Scientist: The target is human ENPP4: LPPKLLLVSFDGFRADYLKNYEFPHLQNFIKEGVLVEHVKNVFITKTFPNHYSIVTGLYEESHGIVANSMYDAVTKKHFSDSNDKDPFWWNEAVPIWVTNQLQENRSSAAAMWPGTDVPIHDTISSYFMNYNSSVSFEERLNNITMWLNNSNPPVTFATLYWEEPDASGHKYGPEDKENMSRVLKKIDDLIGDLVQRLKMLGLWENLNVIITSDHGMTQCSQDRLINLDSCIDHSYYTLIDLSPVAAILPKINRTEVYNKLKNCSPHMNVYLKEDIPNRFYYQHNDRIQPIILVADEGWTIVLNESSQKLGDHGYDNSLPSMHPFLAAHGPAFHKGYKHSTINIVDIYPMMCHILGLKPHPNNGTFGHTKCLLVDQWCI

The starting nanobody, numbered sequentially rather than by an antibody scheme, is: EVQLVESGGGVVQPGRSLRLSCAASGFTVSSNWMSWVRQAPGKGLEWIGDIYYGGSRFYNPSLKSLVTISRDDSTNTLYLQMNSLRAEDTAIYYCAKGKDLEIAFDIWGKGTLVTVSS

Predicted starting complex, target first:
Amino acid sequence: LPPKLLLVSFDGFRADYLKNYEFPHLQNFIKEGVLVEHVKNVFITKTFPNHYSIVTGLYEESHGIVANSMYDAVTKKHFSDSNDKDPFWWNEAVPIWVTNQLQENRSSAAAMWPGTDVPIHDTISSYFMNYNSSVSFEERLNNITMWLNNSNPPVTFATLYWEEPDASGHKYGPEDKENMSRVLKKIDDLIGDLVQRLKMLGLWENLNVIITSDHGMTQCSQDRLINLDSCIDHSYYTLIDLSPVAAILPKINRTEVYNKLKNCSPHMNVYLKEDIPNRFYYQHNDRIQPIILVADEGWTIVLNESSQKLGDHGYDNSLPSMHPFLAAHGPAFHKGYKHSTINIVDIYPMMCHILGLKPHPNNGTFGHTKCLLVDQWCI
Amino acid sequence: EVQLVESGGGVVQPGRSLRLSCAASGFTVSSNWMSWVRQAPGKGLEWIGDIYYGGSRFYNPSLKSLVTISRDDSTNTLYLQMNSLRAEDTAIYYCAKGKDLEIAFDIWGKGTLVTVSS
């Protein structure tokens, strides 16, 4: 039997939610599988970049999805949440579902995972849903389990994406215990639905399941605003992305724009592209703009207006509040094992190993995840 | 005292619709996966469909277009809506509570009889 893997993401699921809220279904999943308490994600800690890092094993500068909002000066192309379908943006890497379905007698399926409704290297997931946030979890689950159970050639790699708790984290902030408790209880119930359905279909014993996320969430406040208009006139730059990492394309001399910004706020770091800290691995791509502004945790960069967000992410990837978790269950994984930390790019070579795929060159380290796997000598 | 009590059965003409209720006591319906099952005279049990913890629903493929399962958390009640009823839908209809994270049932109602007859 070919190995099978289902990769599930609940967007914006901060690692310490596991300690601070009740998750009976997820805890049962973990008890019979493995937990990685913290996953160190890639900078910037945004949705599109980190989902693509999971499935490519690459830093953002290497896979080319460097933010949720991007501009390419040569082609004049724009990328955004509502304009993400041009293969141009995605073609700097090969995601695992492409590699998987090019194998003999294998296919891939996707329920809303970022990039799976785009033909990448002229290859689109064998089964997929066009992205639509109004589609219920029930419908996503029904489609993905139907494809896992009834496809020829068999689906050996499948992905499932859900927008919560990210959406609610932005709306309420992670410190709103009442609202986040309700939201996280619903997510735990949906994990229960997933596991129950896989058992009812007879898939549970032979399917490897990874439940993870792209990033966490931090509390924002109207008391923590950085007013960019107070420091620099709009006419001096084009704004590609705003908060918490602003991407600045100068319209005048770059040094002049930098000098106007460098003392704007003690709660914001201003970097020329070549001065971005090496630990971010966020420099060597033309889609990264000549100046970036990185707000301190919980601070919001605004254009002379108040912010309506009570929670946000995108900050420095060293911040524990930006880290998701990873849990996994299935024949490839140990039972009842807890691991402290991996890098998000390590997930890709682990998945390739489970599926018997040769990984493309990547930034992950297989050794970081081998203790999770039953077929590896951990010491 | 854990109980499931079905109601809403009776005699109905072919082509009509009927909604069955299942009132639960001693536990919370939404904290469990729940099921509807029926048994026609002289036949074995036939699974109709499930509703899971988060509200996801799955149905017997042969009945999928004819039935809808729902629940009302405020009244702790499970429902089965049946449409375009046929004589072969004559059966005793049971609701059942699933064992947590297992494929087995631990509590059954006593059933409600539906007779589809002209």

Colleague: All structures and binding outcomes here are computed, not measured.

Scientist: Is the candidate with p.Lys99Pro and p.Leu101Tyr affinity-enhancing, affinity-reducing or neutral?

Colleague: Strongly affinity-reducing, by prediction, so the starting nanobody remains the working design. In its CDR3 loop, Lys99 has no stable contact, while Leu101 rests against target Asn28 and makes a backbone hydrogen bond to target Lys199. The mutant cannot be placed reliably. Proline may distort the loop, though its effect isn't isolated.

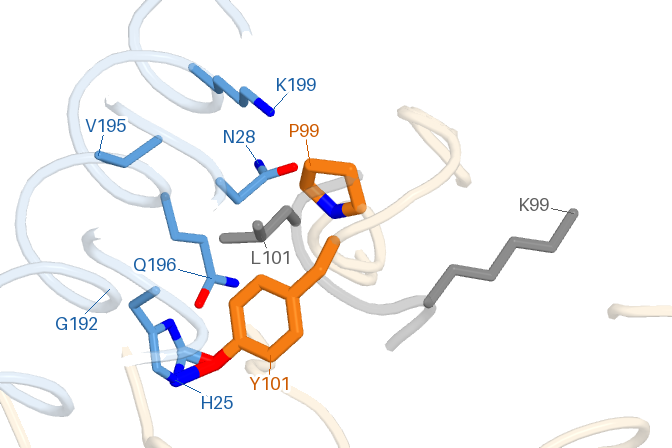
Mutations p.Leu101Tyr and p.Lys99Pro near target His25, Asn28 and Lys199, with old side chains gray, new ones orange and target residues blue. Dashes in these pictures mark polar contacts in a single prediction; the text goes by what most predictions agree on, which may be fewer bonds.

Scientist: Is the binder improved by p.Lys99Ser with p.Leu101Tyr?

Colleague: It appears not; predicted binding hardly changes, and neither is kept. Ser99 grazes target Gln196, and Tyr101 adds packing and a hydrogen bond with target His25. However, binder Tyr53 loses its hydrogen bond to Gln196, and binder Arg57 its packing against target Glu138, so gains and losses may cancel. Since tyrosine is tolerated here, proline looks the likelier cause of the previous drop.

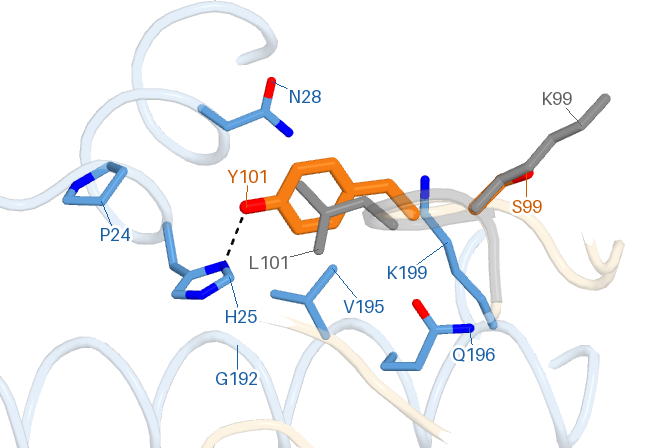
Mutations p.Leu101Tyr and p.Lys99Ser near target His25, Asn28, Gln196 and Lys199.

Scientist: How would p.Gly98Ala with p.Leu101Tyr change the interaction?

Colleague: It would be expected to weaken it, so both are dropped. CDR3 position 98 has no lasting contact either way, but Tyr101 now only skims the target, and binder Glu102 loses its backbone hydrogen bond to target Gln196. Glycine may permit a loop shape that alanine disfavors.

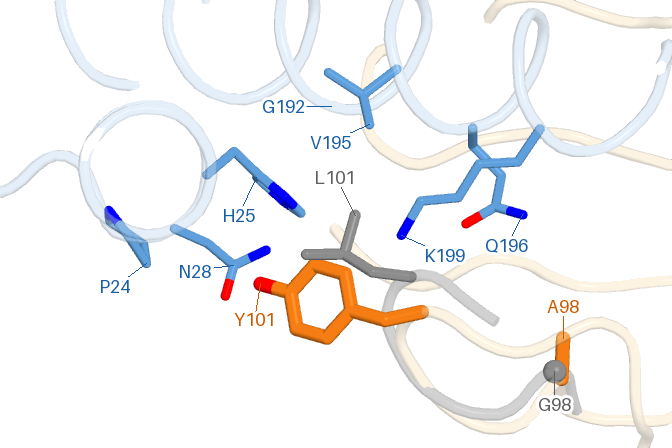
Mutations p.Leu101Tyr and p.Gly98Ala near target His25, Asn28, Gln196 and Lys199.

Scientist: Give me a call on p.Tyr52Lys with p.Ser56Gly: keep, cut or indifferent?

Colleague: Cut; modelled binding worsens sharply. In CDR2, Tyr52 lies against target Asp193, Gln196 and Arg197, while Ser56 hydrogen-bonds to Asp193 through both backbone and side chain. The mutant finds no convincing position. Losing the ring and the serine hydroxyl, or putting a positive charge beside Arg197, could be responsible.

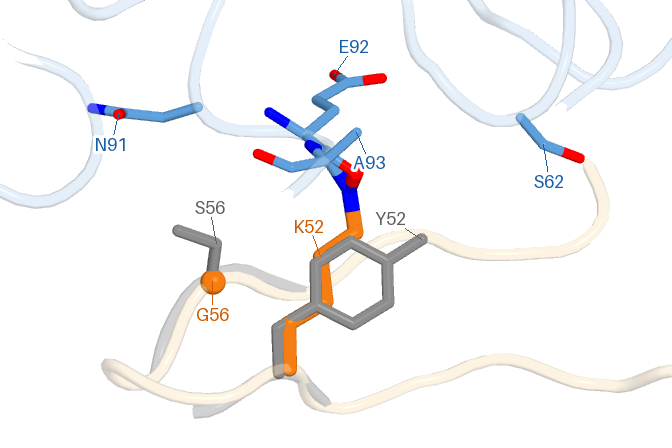
Mutations p.Tyr52Lys and p.Ser56Gly, with the old binder overlaid on the new pose near target Ser62, Asn91 and Glu92.

Scientist: What is the net effect of p.Leu101Tyr with p.Glu102Ser?

Colleague: A net gain in predicted binding, and this becomes the working design. Tyr101 keeps leucine's contacts with target Asn28 and Lys199, and Ser102 keeps the backbone bond to target Gln196. Binder Tyr53 even loses its hydrogen bond to Gln196, so the contacts don't explain the gain, which belongs to the pair.

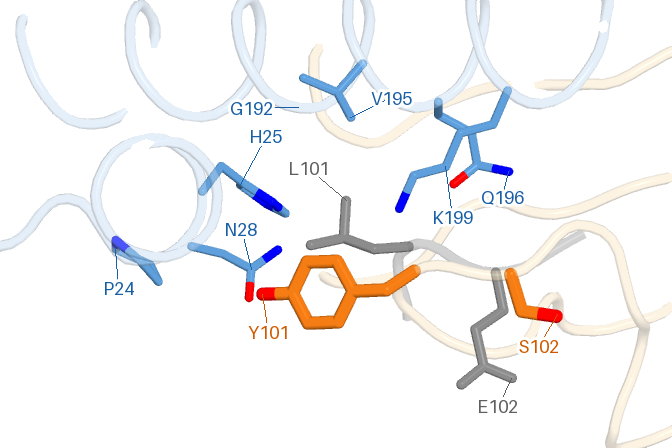
Mutations p.Leu101Tyr and p.Glu102Ser near target Asn28, Gln196 and Lys199.

Scientist: How would you classify the candidate with p.Ser31Asp, p.Ser102Glu and p.Ile103Lys?

Colleague: About neutral for computed affinity, so the working design stands. In CDR1, Asp31 brushes target Lys185, where serine had no regular contact. Glu102 retains the backbone bond, and Lys103 keeps isoleucine's packing against target Met200 but not Lys199. Binder Trp33 and Tyr101 gain hydrogen bonds to target Gln196 and His25 respectively, perhaps offset by binder Gly55 losing its backbone bond to target Asp193.

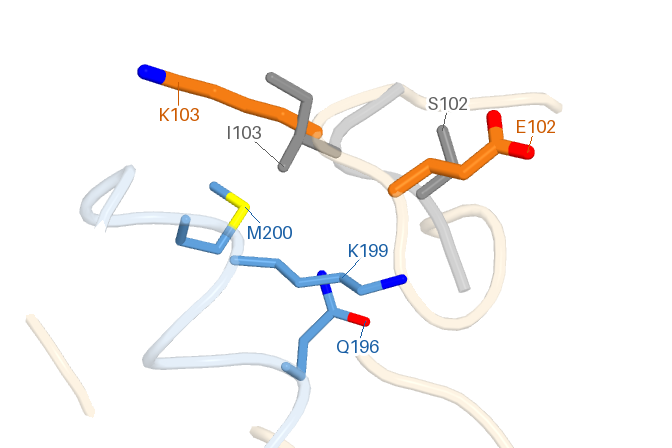
Mutations p.Ile103Lys and p.Ser102Glu near target Gln196, Lys199 and Met200.

Scientist: Do p.Tyr52Asp, p.Tyr53Arg and p.Phe58Gln improve the binder?

Colleague: It appears not; predicted binding is far worse, and they are discarded. These CDR2 rings cover much of the site: Tyr52 against target Asp193, Gln196 and Arg197, Tyr53 against target His25, Asp189 and Gly192, and Phe58 against target Leu141, Asn142 and Arg197. With polar replacements, no dependable complex emerges, suggesting that these helices suit broad aromatic faces.

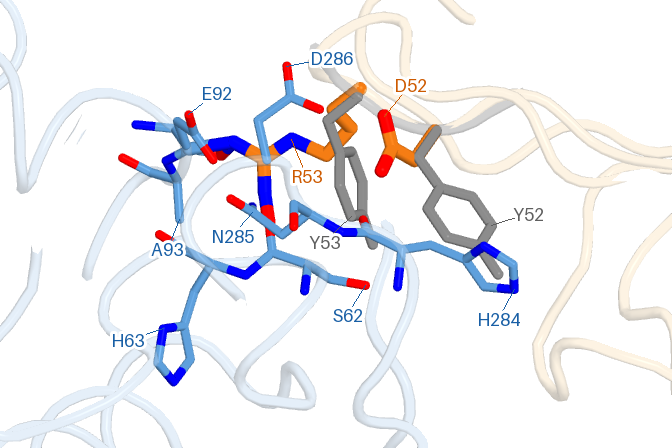
Mutations p.Tyr53Arg and p.Tyr52Asp, with the old binder overlaid on the new pose near target His63, Glu92 and Asp286.

Scientist: What would p.Ser31Tyr, p.Ser102Glu and p.Ile107His do to the interaction?

Colleague: They are predicted to weaken it greatly, so none carries forward. Binder Ser31 and Ile107, the latter in CDR3, have no persistent contacts, and Ser102 bonds to target Gln196 through its backbone. The mutant's placement is too uncertain for contacts to reveal the cause.

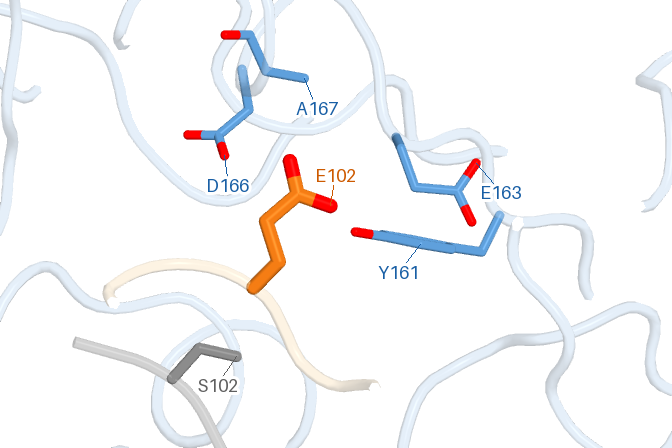
Mutation p.Ser102Glu, with the old binder overlaid on the new pose near target Tyr161, Glu163 and Asp166.

Scientist: Keep, cut or indifferent on p.Ser31Asp, p.Tyr53Trp, p.Ser102Thr and p.Ile103Arg?

Colleague: Keep; computed binding improves slightly, and all four enter the working design. Asp31 lightly meets target Lys185, Trp53 adds target Gln196 to tyrosine's contacts, and Thr102 preserves the backbone bond. Arg103 gives up packing against target Lys199 but still lies against target Met200 and now hydrogen-bonds to its backbone. Arginine may suit the exposed carbonyls near this helix's end. Binder Trp33 also gains a hydrogen bond to Gln196, while binder Tyr101 engages target His25 and Val195. No single mutation can take the credit.

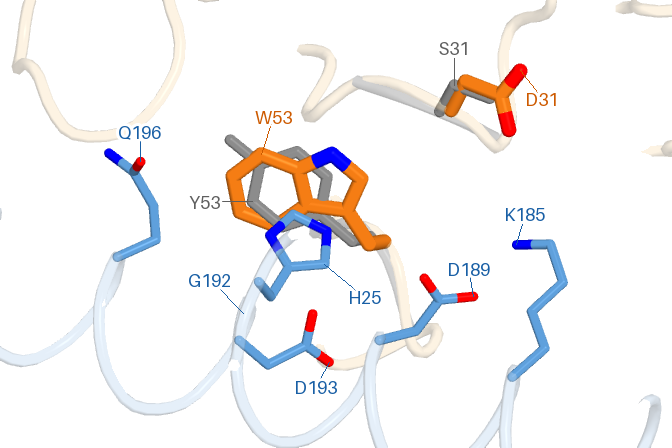
Mutations p.Tyr53Trp and p.Ser31Asp near target His25, Lys185, Asp189 and Gln196.

Scientist: What is the net effect of p.Thr102His alone?

Colleague: A large net loss in predicted binding, so threonine stays. His102 loses the backbone bond to target Gln196 and only grazes target Met200. Binder Trp33 loses its bond to Gln196 too, and binder Arg57 and Phe58 lose some packing, although Arg57 gains a backbone bond to target Arg197. Glutamate, serine and threonine can all hold the bond at 102, so the rigid ring may fit poorly and shift the binder.

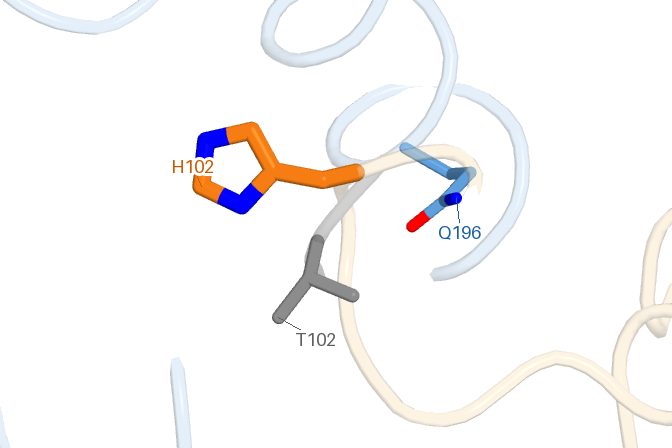
Mutation p.Thr102His near target Gln196.

Scientist: Is p.Trp53Tyr affinity-enhancing, affinity-reducing or neutral?

Colleague: Slightly affinity-enhancing, as modelled, and it joins the working design. Both residues sit against target His25, Asp189, Gly192 and Gln196, with a backbone bond to Asp193, so contacts don't account for the preference. The reversion does suggest that the earlier gain came from the mutations accompanying tryptophan.

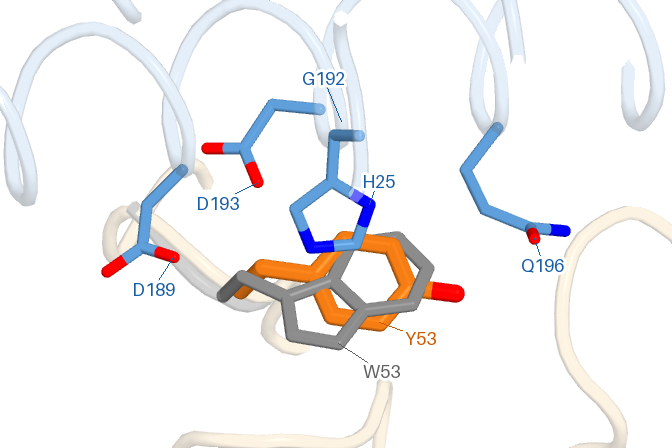
Mutation p.Trp53Tyr near target His25, Asp189, Gly192, Asp193 and Gln196.

Scientist: Is the binder improved by p.Asp100Asn, p.Thr102Glu and p.Ile107Tyr?

Colleague: It appears not; expected binding falls steeply, and the candidate is set aside. Beforehand, Asp100 skims target Gln196, Thr102 bonds to it, and Ile107 has no settled contact. Afterward, there is no trustworthy arrangement to inspect. Glutamate at 102 is tolerated in other backgrounds, so these CDR3 mutations may disturb the loop in combination.

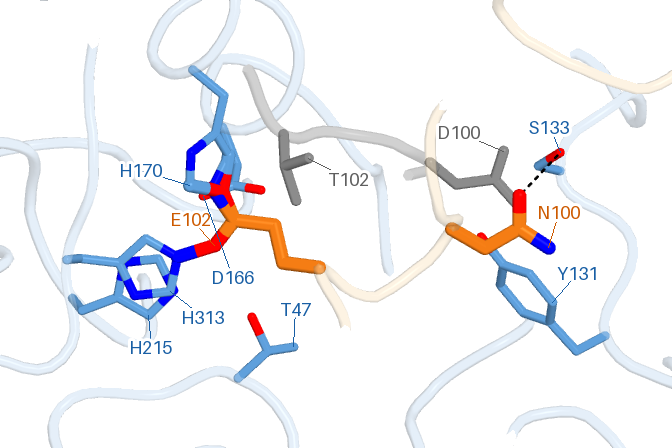
Mutations p.Thr102Glu and p.Asp100Asn, with the old binder overlaid on the new pose near target Tyr131, Asp166 and His170.

Scientist: How would p.Asp50Met change the interaction?

Colleague: It would weaken it severely, by prediction, so aspartate remains. Asp50, in CDR2, makes only glancing contact with target Met200, yet methionine leaves the binder without a reliable placement. That faint contact doesn't explain such a loss; aspartate may help organize the neighboring loops.

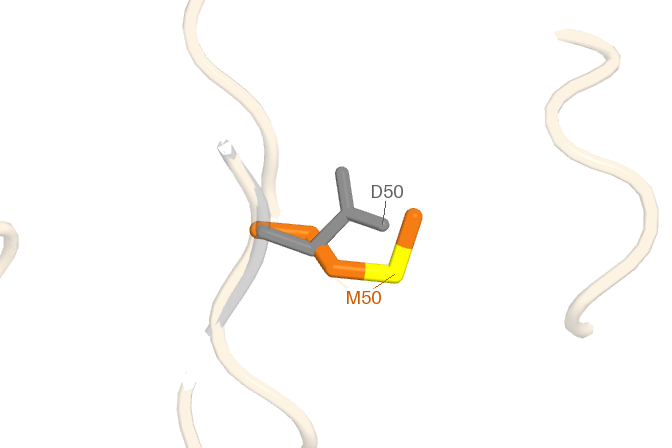
Mutation p.Asp50Met, with the old binder overlaid on the new pose and no target residue near enough to draw.

Scientist: What is your call on p.Gly55Asn?

Colleague: Cut; computed binding is much worse. Gly55, in CDR2, brushes target Glu138 and Asp193, and asparagine adds only a light touch on target Lys186. Elsewhere, binder Trp33 and Tyr101 lose hydrogen bonds to target Gln196 and His25, binder Phe58 leaves target Leu141, and binder Arg103 approaches the like charge of target Arg197. The turn may need glycine's flexibility to seat the whole interface.

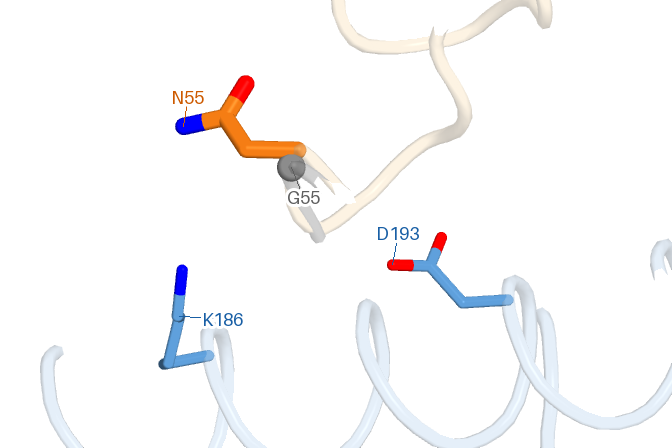
Mutation p.Gly55Asn near target Lys186 and Asp193.

Scientist: Which design is best overall?

Colleague: The working design carrying p.Ser31Asp, p.Leu101Tyr, p.Glu102Thr and p.Ile103Arg. It has a confidently modelled interface and is predicted to bind far better than the start: EVQLVESGGGVVQPGRSLRLSCAASGFTVSDNWMSWVRQAPGKGLEWIGDIYYGGSRFYNPSLKSLVTISRDDSTNTLYLQMNSLRAEDTAIYYCAKGKDYTRAFDIWGKGTLVTVSS

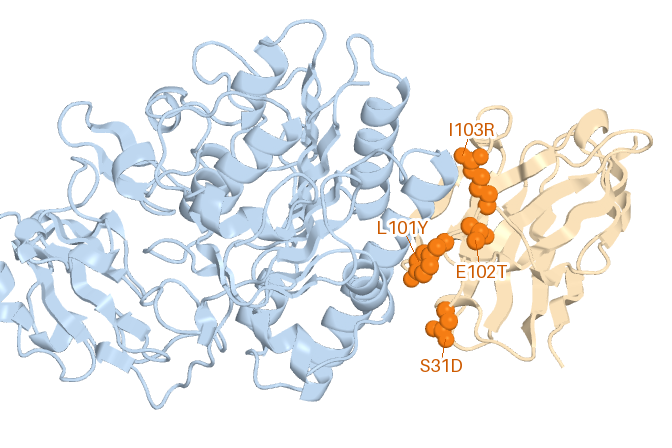
The final complex, with the target pale blue, the binder pale orange and side chains differing from the start as orange spheres.

Scientist: So what does this target want from a binder?

Colleague: The predictions favor aromatic side chains laid across its helices. Binder Trp33, Tyr52, Tyr53 and Tyr101 cover the target helix around Asp193 and Gln196, while binder Phe58 reaches target Leu141 and Asn142. At 53, tyrosine slightly outdoes tryptophan. Polar contacts complete the fit: binder Ser56 hydrogen-bonds to target Asp193, and binder Arg57 forms a salt bridge with target Glu138.

In CDR3, the favored combination is Tyr101, a small hydroxyl residue at 102 whose backbone can reach target Gln196, and Arg103 bonding to the backbone of target Lys199 and Met200. Binder Asp31 accompanies them, with its own contribution unresolved.

The predictions disfavor histidine at 102 and combinations that replace the CDR2 rings with polar residues. They also argue for preserving binder Asp50 and Gly55, probably Gly98 too, and avoiding proline at 99: a residue with little target contact is not necessarily free to change.